An antibody approaching this site on a polyphenol oxidase C-terminal domain-containing protein faced a surface crowded with aspartates and glutamates, many of them on loops. Carboxylates and exposed backbone groups are costly to strip of water, so a binder has to offer charges or hydrogen bonds in return, while also fitting the nonpolar side chains among them.

Target sequence: MAGIPTTPATFPMSLDKPTTVMVARPAKKEREKEEEEVLVIEGIEINRNEFVKFDVFINDEDEETAAGGGAEKAECAGSFVNVPHKHRNGHSGDGGKVKKTQLRIGISELLEDLGVEEDDEDVVVKLVPRCENVHVTIGGIKIENE

Starting antibody variable domains: VH: QVQLQESGPGLVKPSETLSLTCTVSGFSISRSKWHWVRQAPGKGLEWLGVISKSGTTYYNTPFTSRLTISVDTSKNQFSLKLSSVTAADTAVYYCARQYYGRLQHWGQGTLVTVSS VL: EIVLTQSPDFQSVTPKEKVTITCRASQSVGYVLHWYQQKPDQSPKLLIKHANMLSSGIPSRFSGSGSGTDFTLTINSLEAEDAATYYCQQGVNGPSTFGQGTKLEIK

Computed backbone of the complex, before any changes:
């Protein structure tokens, strides 16, 4: 799949297929000192009762990653996993409840390993779902300094 | 930051081999893909080839029999050799760094003239 | 092989006017299409990446659009310094292709 357009606003979005988003890095001046660049995938909305897994890749130009495997690739930044909380049908009131969360991944070492230079102003983030028939919404993707 | 500089003879005789080197500074050559592109006087950009991080090369079809691209990691350089040149090979030759499918950084270019 | 065909080959334009340059691919390239500006006696410079995103330091009068096979570069209020040749380019994992170029001159 060729890249996904970044305009109009692509968020919130459903993650029902491999998705590629160009993400701006913090301005070069803002990346000073010992700060860590952190990839933030925010506004992740899921059904608590569903198994959800997706892998996160940076600057992965390989279209075959979506076909399976790839967690061992140099471009893999990490994964999101939700393991369903079972039973207590209707009693706790939380069955089927939407869960909103985020995923934060330190990426400074990864960017260095991938040969991303200080004047390279963006990265391409690929999200690859590893589960079927689930409802996952992504509210945003950004890179912050911490 | 990343800087590229082409070097080599500016004049090459017909039938001989054109040989150029691109010296990369501010960046490790092993961490990107590297391209050669040329431009004949008054003409458009012509892509010649690329060498990947693994050393795999891809050449533009008309050049597959005459073109060699190689890397010397100890010198942080990559090179172009084009054999059996003719006047049609007179051009400005550019080296470039690929970043996610695009040619992000370019050298200044060096003119190579093929003439007797 | 993917062939990129630009239109027009040449255009003489008046400052402050809107200029539109097109690039047509012989087969779909999705959004992976880039634009370069080359001024006389200079190296090409990345202008637009991924069809519609400006490279750092590029004036906002430049914009890009399109996907698949049809792409457009627009200069919304031409300035004299925009006199240059413009190229589209595709290539992700190996072979690359450039359009033939569009030369803009000031009237």
């Amino acid at each position: 799949m060729a890249g996904i357009p970044t305009t109009p606003a692509t968020f919130p979005m459903s993650l029902d297929k491999p998705t590629t988003v160009m993400v701006a890095r913090p301005a070069k001046k803002e990346r000073e000192k010992e700060e860590e660049e952190v990839l933030v995938i925010e506004g992740i909305e899921i059904n608590r009762n569903e198994f959800v897994k997706f892998d996160v890749f940076i600057n992965d130009e390989d279209e075959e990653t979506a076909a399976g495997g790839g967690a061992e690739k140099a471009e893999c930044a990490g994964s999101f996993v939700n393991v369903p909380h079972k039973h207590r049908n209707g009693h706790s009131g939380d069955g089927g409840k939407v869960k909103k969360t985020q995923l934060r991944i330190g990426i400074s070492e990864l960017l260095e390993d991938l040969g991303v230079e200080e004047d390279d102003e963006d990265v391409v983030v690929k999200l690859v779902p590893r589960c079927e028939n689930v409802h996952v919404t992504i509210g945003g993707i950004k890179i912050e300094n911490e | 930051q990343v800087q590229l500089q082409e070097s080599g003879p500016g004049l090459v005789k017909p039938s001989e081999t054109l040989s150029l080197t691109c010296t990369v500074s501010g960046f490790s050559i092993s961490r990107s893909k590297w391209h050669w592109v040329r431009q004949a006087p008054g003409k458009g950009l012509e892509w010649l080839g690329v060498i990947s991080k693994s050393g795999t090369t891809y050449y533009n079809t008309p050049f597959t029999s005459r073109l060699t691209i190689s890397v010397d990691t100890s010198k942080n350089q990559f090179s172009l050799k084009l054999s059996s040149v003719t006047a049609a090979d007179t051009a400005v030759y550019y080296c470039a760094r690929q970043y996610y499918g695009r040619l992000q950084h370019w050298g200044q270019g060096t003119l190579v003239t093929v003439s007797s | 092989e993917i062939v990129l065909t630009q239109s027009p080959d040449f255009q003489s334009v008046t400052p402050k006017e809107k200029v539109t340059i097109t690039c047509r691919a012989s087969q779909s390239v999705g959004y992976v299409l880039h634009w370069y500006q080359q001024k006389p006696d200079q190296s090409p410079k990345l202008l637009i990446k991924h069809a519609n995103m400006l490279s750092s330091g590029i004036p906002s009068r430049f914009s890009g659009s399109g996907s698949g096979t049809d792409f457009t570069l627009t200069i919304n209020s031409l300035e004299a310094e925009d006199a240059a040749t413009y190229y589209c380019q595709q290539g992700v994992n190996g072979p690359s292709t450039f359009g033939q170029g569009t030369k803009l001159e000031i009237k």

All structures and binding outcomes here were predictions drawn from modeled interfaces, and none was measured. Residues are numbered sequentially along each chain, without an antibody numbering scheme.

Step 1 paired heavy-chain Tyr99Thr with light-chain Val92Asn. Tyr99, in CDR-H3, had hydrogen-bonded to target Asn59 and the Asp122 backbone while lying against Val116 and Asp120. Val92, in CDR-L3, had rested on target Glu61. Compared with the starting design, the variant was predicted to bind far more weakly and was dropped. It yielded no reliable bound structure. Threonine was probably too short to replace tyrosine, although either mutation could have contributed.

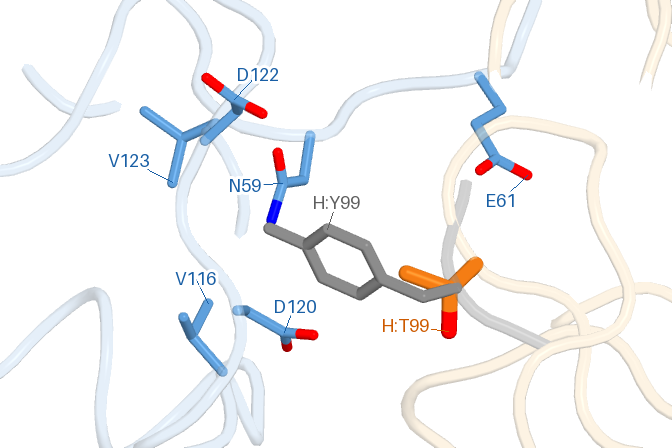
Heavy-chain Tyr99Thr is shown with the old side chain gray, the new one orange and target residues, including Asn59 and Asp122, blue. Here and below, any dashes link polar atoms that lie close in one sampled model; the text goes by what most predictions agree on, which may be fewer bonds.

Step 2 combined heavy-chain Tyr99Ala, which removed the same ring and hydroxyl, with light-chain Asn52Leu in CDR-L2, where asparagine had only grazed target Thr6 and Thr7. The mutations made the predicted interaction far weaker, so the starting design stayed. The antibody could not be placed with confidence. Since Asn52 had touched so little, the missing tyrosine was the likelier cause.

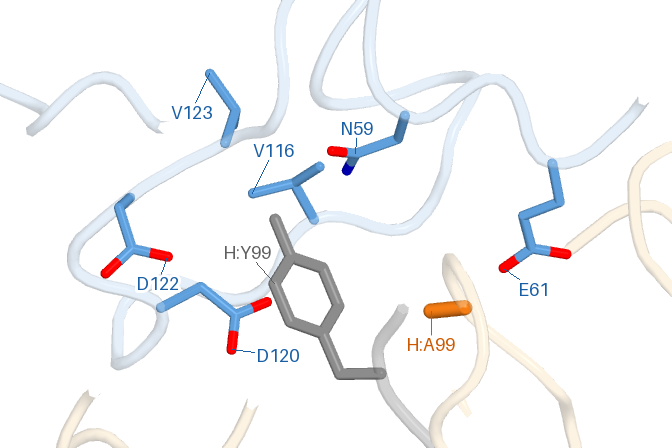
Heavy-chain Tyr99Ala is shown near target Asn59, Val116, Asp120 and Asp122.

Step 3 made heavy-chain Arg31Lys in CDR-H1. The arginine had hydrogen-bonded to the backbone of target Glu112 and touched Gly115. The predicted verdict was improvement, and this became the best design so far. Lysine kept those contacts and also settled against target Asp113. Its slimmer, still positive side chain may have fitted this acidic helix end more closely.

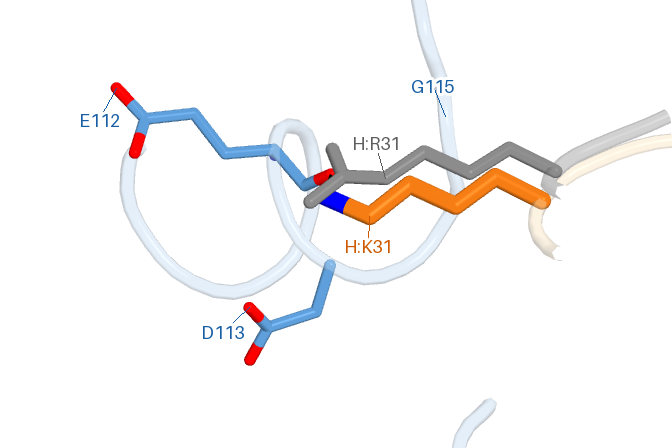
Heavy-chain Arg31Lys is shown beside target Glu112, Asp113 and Gly115.

Step 4 tried light-chain Tyr31Gln in CDR-L1, where the tyrosine then had no consistent target contact. The variant and the best design so far were predicted to bind about equally, and tyrosine stayed. Glutamine formed a hydrogen bond to target Thr6, which perhaps only repaid the cost of displacing water.

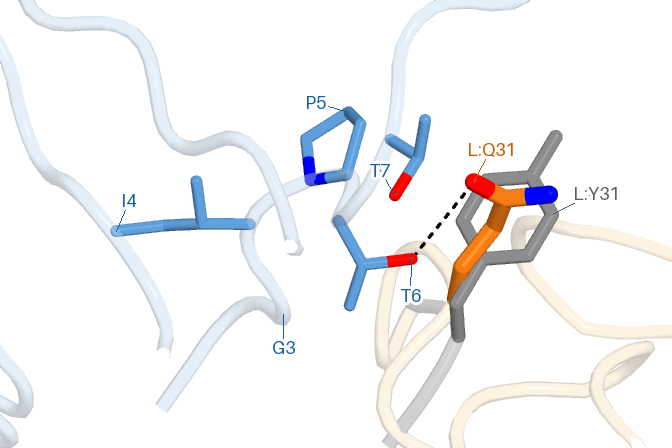
Light-chain Tyr31Gln is shown along the target segment from Gly3 to Thr7.

Step 5 joined heavy-chain Gln98Tyr in CDR-H3 to light-chain Ser28Met in CDR-L1. Gln98 had hydrogen-bonded to target Glu61, and Ser28 had brushed target Met1. The pair strengthened the predicted interaction and was carried forward. Tyr98 kept the hydrogen bond and added packing against Glu61, light-chain Asn93 gained a backbone hydrogen bond to that glutamate, and Met28 found no lasting partner. Better enclosure of Glu61 was a plausible reason, but neither mutation was tested alone.

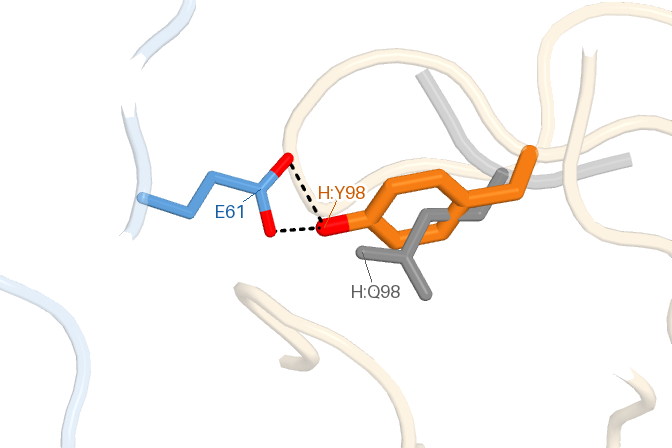
Heavy-chain Gln98Tyr is shown beside target Glu61.

Step 6 introduced heavy-chain Tyr99Val alone, replacing the residue that spanned target Asn59, Val116, Asp120 and Asp122. The computed result was severe impairment, and the mutation was discarded. No dependable complex emerged, but this time the loss belonged to position 99 itself. A small hydrophobic side chain apparently could not supply tyrosine's reach, flat surface and hydrogen bonding.

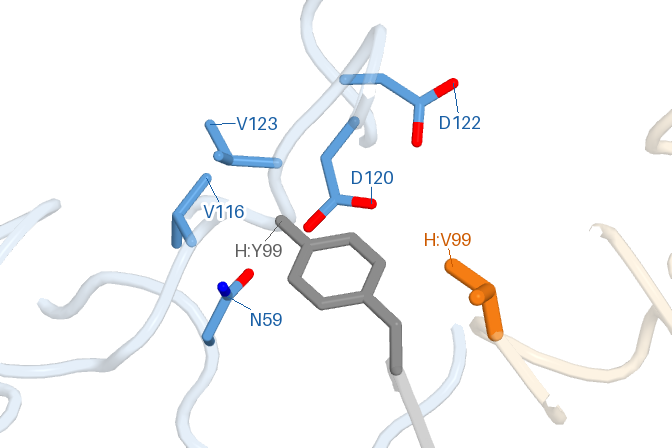
Heavy-chain Tyr99Val is shown among target Asn59, Val116, Asp120, Asp122 and Val123.

Step 7 made heavy-chain Lys53Val in CDR-H2 and light-chain Ser56Arg in CDR-L2. Lys53 had hydrogen-bonded to the backbone of target Leu114, while Ser56 had touched and hydrogen-bonded to target Glu121. Predicted binding roughly matched the best design so far, and neither mutation was kept. Arg56 formed a salt bridge with Glu121, but Val53 lost contact and heavy-chain His105 lost a hydrogen bond to target Glu117. The gains and losses may have canceled.

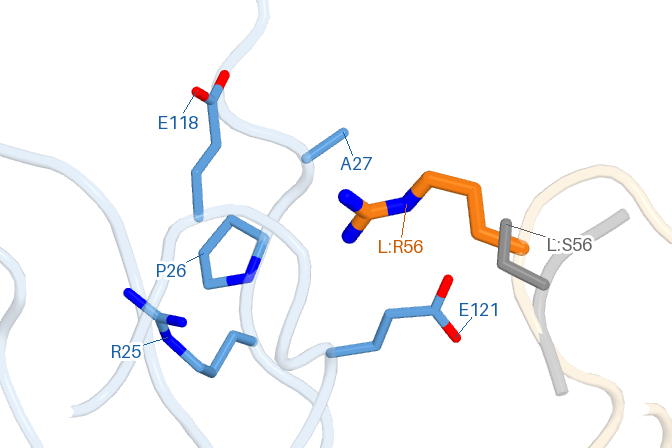
Light-chain Ser56Arg is shown near target Arg25, Glu118 and Glu121.

Step 8 combined heavy-chain Tyr99Ser and Arg102Glu in CDR-H3. Both original residues had engaged target Asp122, the tyrosine at its backbone and the arginine by a salt bridge. The mutations made the modeled interaction far weaker and were rejected. No trustworthy structure remained to inspect. Glutamate might have repelled Asp122, though losing Tyr99 could have been enough.

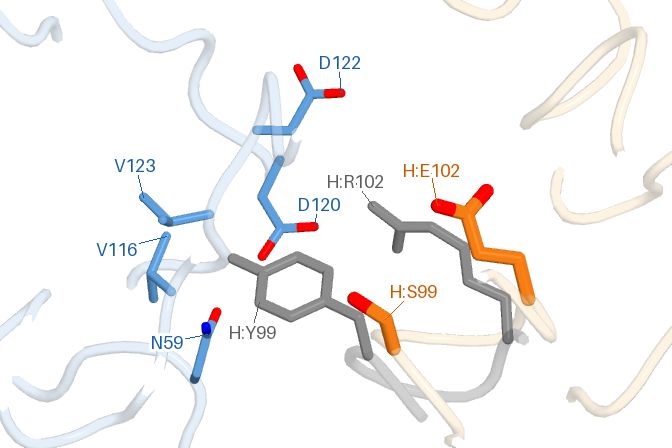
Heavy-chain Tyr99Ser and Arg102Glu are shown near target Asn59, Asp120 and Asp122.

Step 9 tested light-chain Val92Ile, enlarging a side chain that had leaned on target Glu61. The prediction was essentially no change, so valine remained. Isoleucine only skimmed target Thr6, and the interface shifted. Heavy-chain Tyr100 bonded to the target's Asn59 backbone, light-chain Tyr31 paired backbones with target Thr6, and light-chain Val32 met target Ile4. Meanwhile, heavy-chain Tyr98 and Tyr99 let go of target Glu61 and Val116, respectively. The trade appeared to be even.

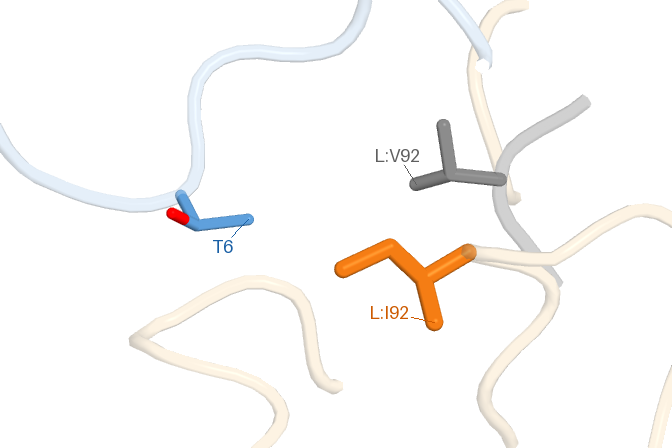
Light-chain Val92Ile is shown near target Thr6, with the old binder superimposed on the new pose.

Step 10 made the neighboring light-chain mutation Asn93Ser. The asparagine had contacted target Glu61 through packing and a backbone hydrogen bond. The variant was expected to bind about as well as the best design so far and was not adopted. Serine held no stable contact, and the surrounding interface shifted as in step 9, possibly compensating for the loss.

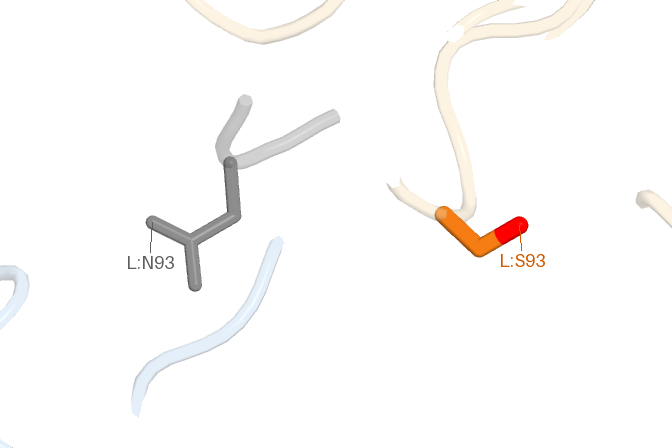
Light-chain Asn93Ser is shown with the old binder superimposed on the new pose and no target residue near enough to draw.

Step 11 paired heavy-chain Lys33Ser in CDR-H1 with light-chain Val92Tyr. Lys33 had formed a salt bridge with target Glu61, which Val92 also touched. The pair weakened the predicted interaction and was set aside. Ser33 made no regular contact, Tyr92 scarcely reached target Met1 and Ala2, and light-chain Asn93 lost its backbone bond to Glu61. Withdrawing so much support from that glutamate probably mattered, though the mutations' effects could not be separated.

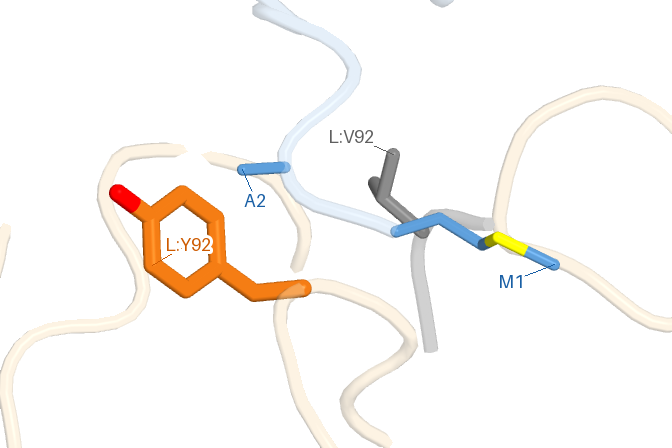
Light-chain Val92Tyr is shown near target Met1 and Ala2, with the old binder superimposed on the new pose.

Step 12 combined light-chain Val92Ile and Asn93Asp, replacing CDR-L3 neighbors that had both touched target Glu61. The computed verdict was no appreciable change, and neither was retained. Ile92 lay against target Met1, which Asp93 just brushed. Much of the rearrangement from step 9 recurred, and heavy-chain Arg97 gained packing against target Glu117. This loop's contacts with Glu61 again seemed replaceable.

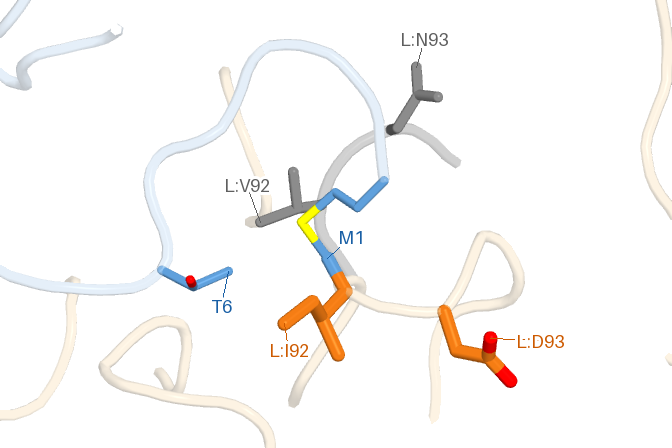
Light-chain Val92Ile and Asn93Asp are shown near target Met1 and Thr6, with the old binder superimposed on the new pose.

Step 13 made heavy-chain Lys33Tyr and Tyr100Leu. Lys33 had paired with the charge of target Glu61, while Tyr100, in CDR-H3, had covered target Asn59, Glu61 and Val124. The variant was predicted to bind more tightly than the best design so far and replaced it. Tyr33 packed against Glu61 and hydrogen-bonded to it, and Leu100 nestled among target Met22, Asp122, Val123 and Val124. Light-chain Tyr31 gained a backbone bond with target Thr6, and light-chain Val32 met target Ile4 and Thr6. Heavy-chain Tyr98 left Glu61, and light-chain Lys49 lost its salt bridge to Asp122. Leucine may have suited the largely nonpolar strand surface while Tyr33 attended to Glu61, but the credit belonged to the pair.

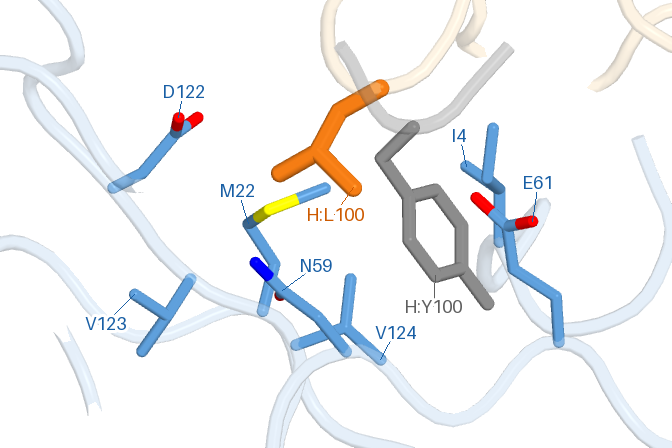
Heavy-chain Tyr100Leu is shown among target residues including Met22, Asp122, Val123 and Val124.

Step 14 combined heavy-chain Arg97Ser and Tyr99Phe in CDR-H3. Arg97 had formed a salt bridge with target Asp120, bonded to the Gly115 backbone and touched Glu117. Tyr99 still held its hydrogen bonds to target Asn59 and Asp122. The mutations made the predicted interaction far weaker and were dropped. The bound arrangement was too uncertain to interpret. Losing the arginine, the tyrosine hydroxyl or both could have been responsible.

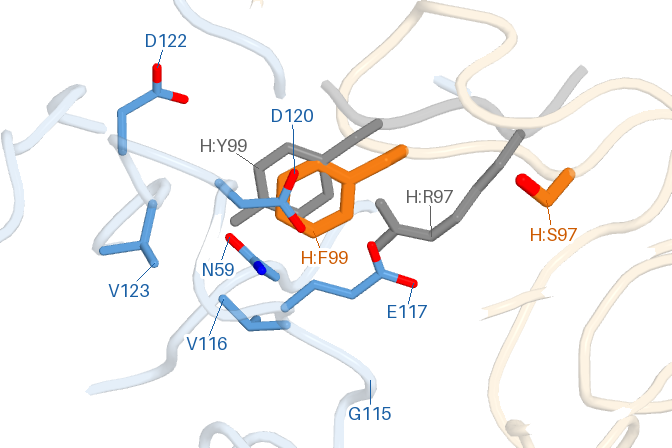
Heavy-chain Arg97Ser and Tyr99Phe are shown near target Asn59, Gly115, Asp120 and Asp122.

Step 15 tried heavy-chain Phe27His and Tyr98Ile. Phe27, in CDR-H1, had lain against target Gly115 and Glu117, and Tyr98 by then touched target Met1. The predicted verdict was little change, so neither was kept. His27 preserved the packing and added a hydrogen bond to Glu117, heavy-chain His105 gained packing against target Asp119, and Ile98 had no persistent contact. Small gains may have offset a small loss.

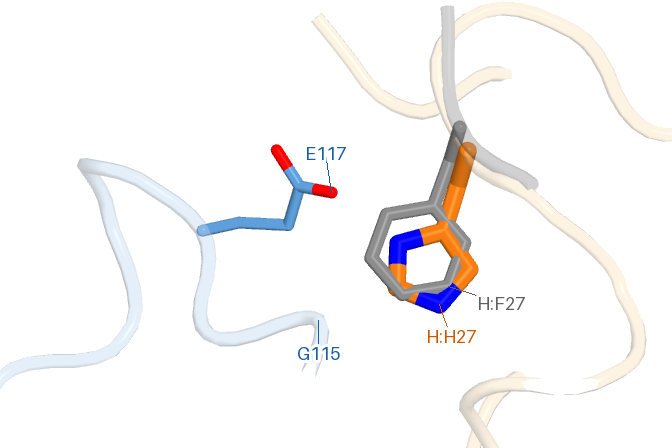
Heavy-chain Phe27His is shown beside target Gly115 and Glu117.

The best design overall came from step 13 and carried heavy-chain Arg31Lys, Lys33Tyr, Gln98Tyr and Tyr100Leu, plus light-chain Ser28Met. Its interface was modeled with confidence, and it was predicted to bind far better than the start.

Final sequence: VH: QVQLQESGPGLVKPSETLSLTCTVSGFSISKSYWHWVRQAPGKGLEWLGVISKSGTTYYNTPFTSRLTISVDTSKNQFSLKLSSVTAADTAVYYCARYYLGRLQHWGQGTLVTVSS VL: EIVLTQSPDFQSVTPKEKVTITCRASQMVGYVLHWYQQKPDQSPKLLIKHANMLSSGIPSRFSGSGSGTDFTLTINSLEAEDAATYYCQQGVNGPSTFGQGTKLEIK

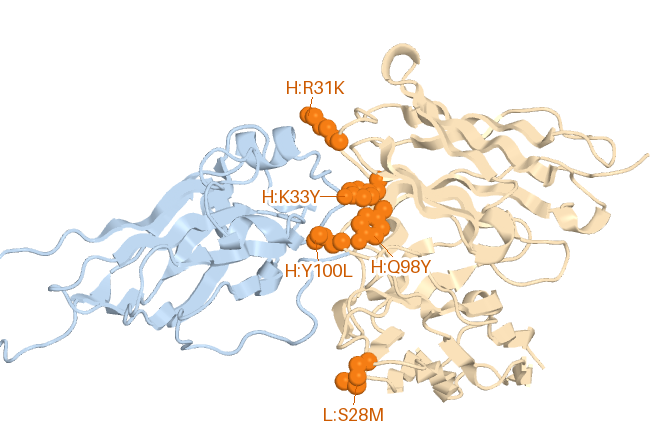
The whole final complex is shown with the target pale blue, the binder pale orange and side chains differing from the start as orange spheres.

The predictions favored an interface centered on CDR-H3. Heavy-chain position 99 called for tyrosine, which both packed and hydrogen-bonded. Around it, heavy-chain Arg97 and Arg102 and light-chain Lys49 supplied positive partners for target Asp120, Asp122 and Glu121, respectively, although their individual worth was untested. The predictions also favored lysine at heavy-chain 31 and, as a pair, tyrosine at heavy-chain 33 against target Glu61 and leucine at heavy-chain 100 against the strands. Light-chain positions 31, 92 and 93 tolerated some substitutions without benefit, and an extra polar contact did not guarantee a gain. The changes to avoid were replacing heavy-chain Tyr99, above all, and, less certainly, removing the CDR-H3 arginines or stripping target Glu61 of partners on both chains at once.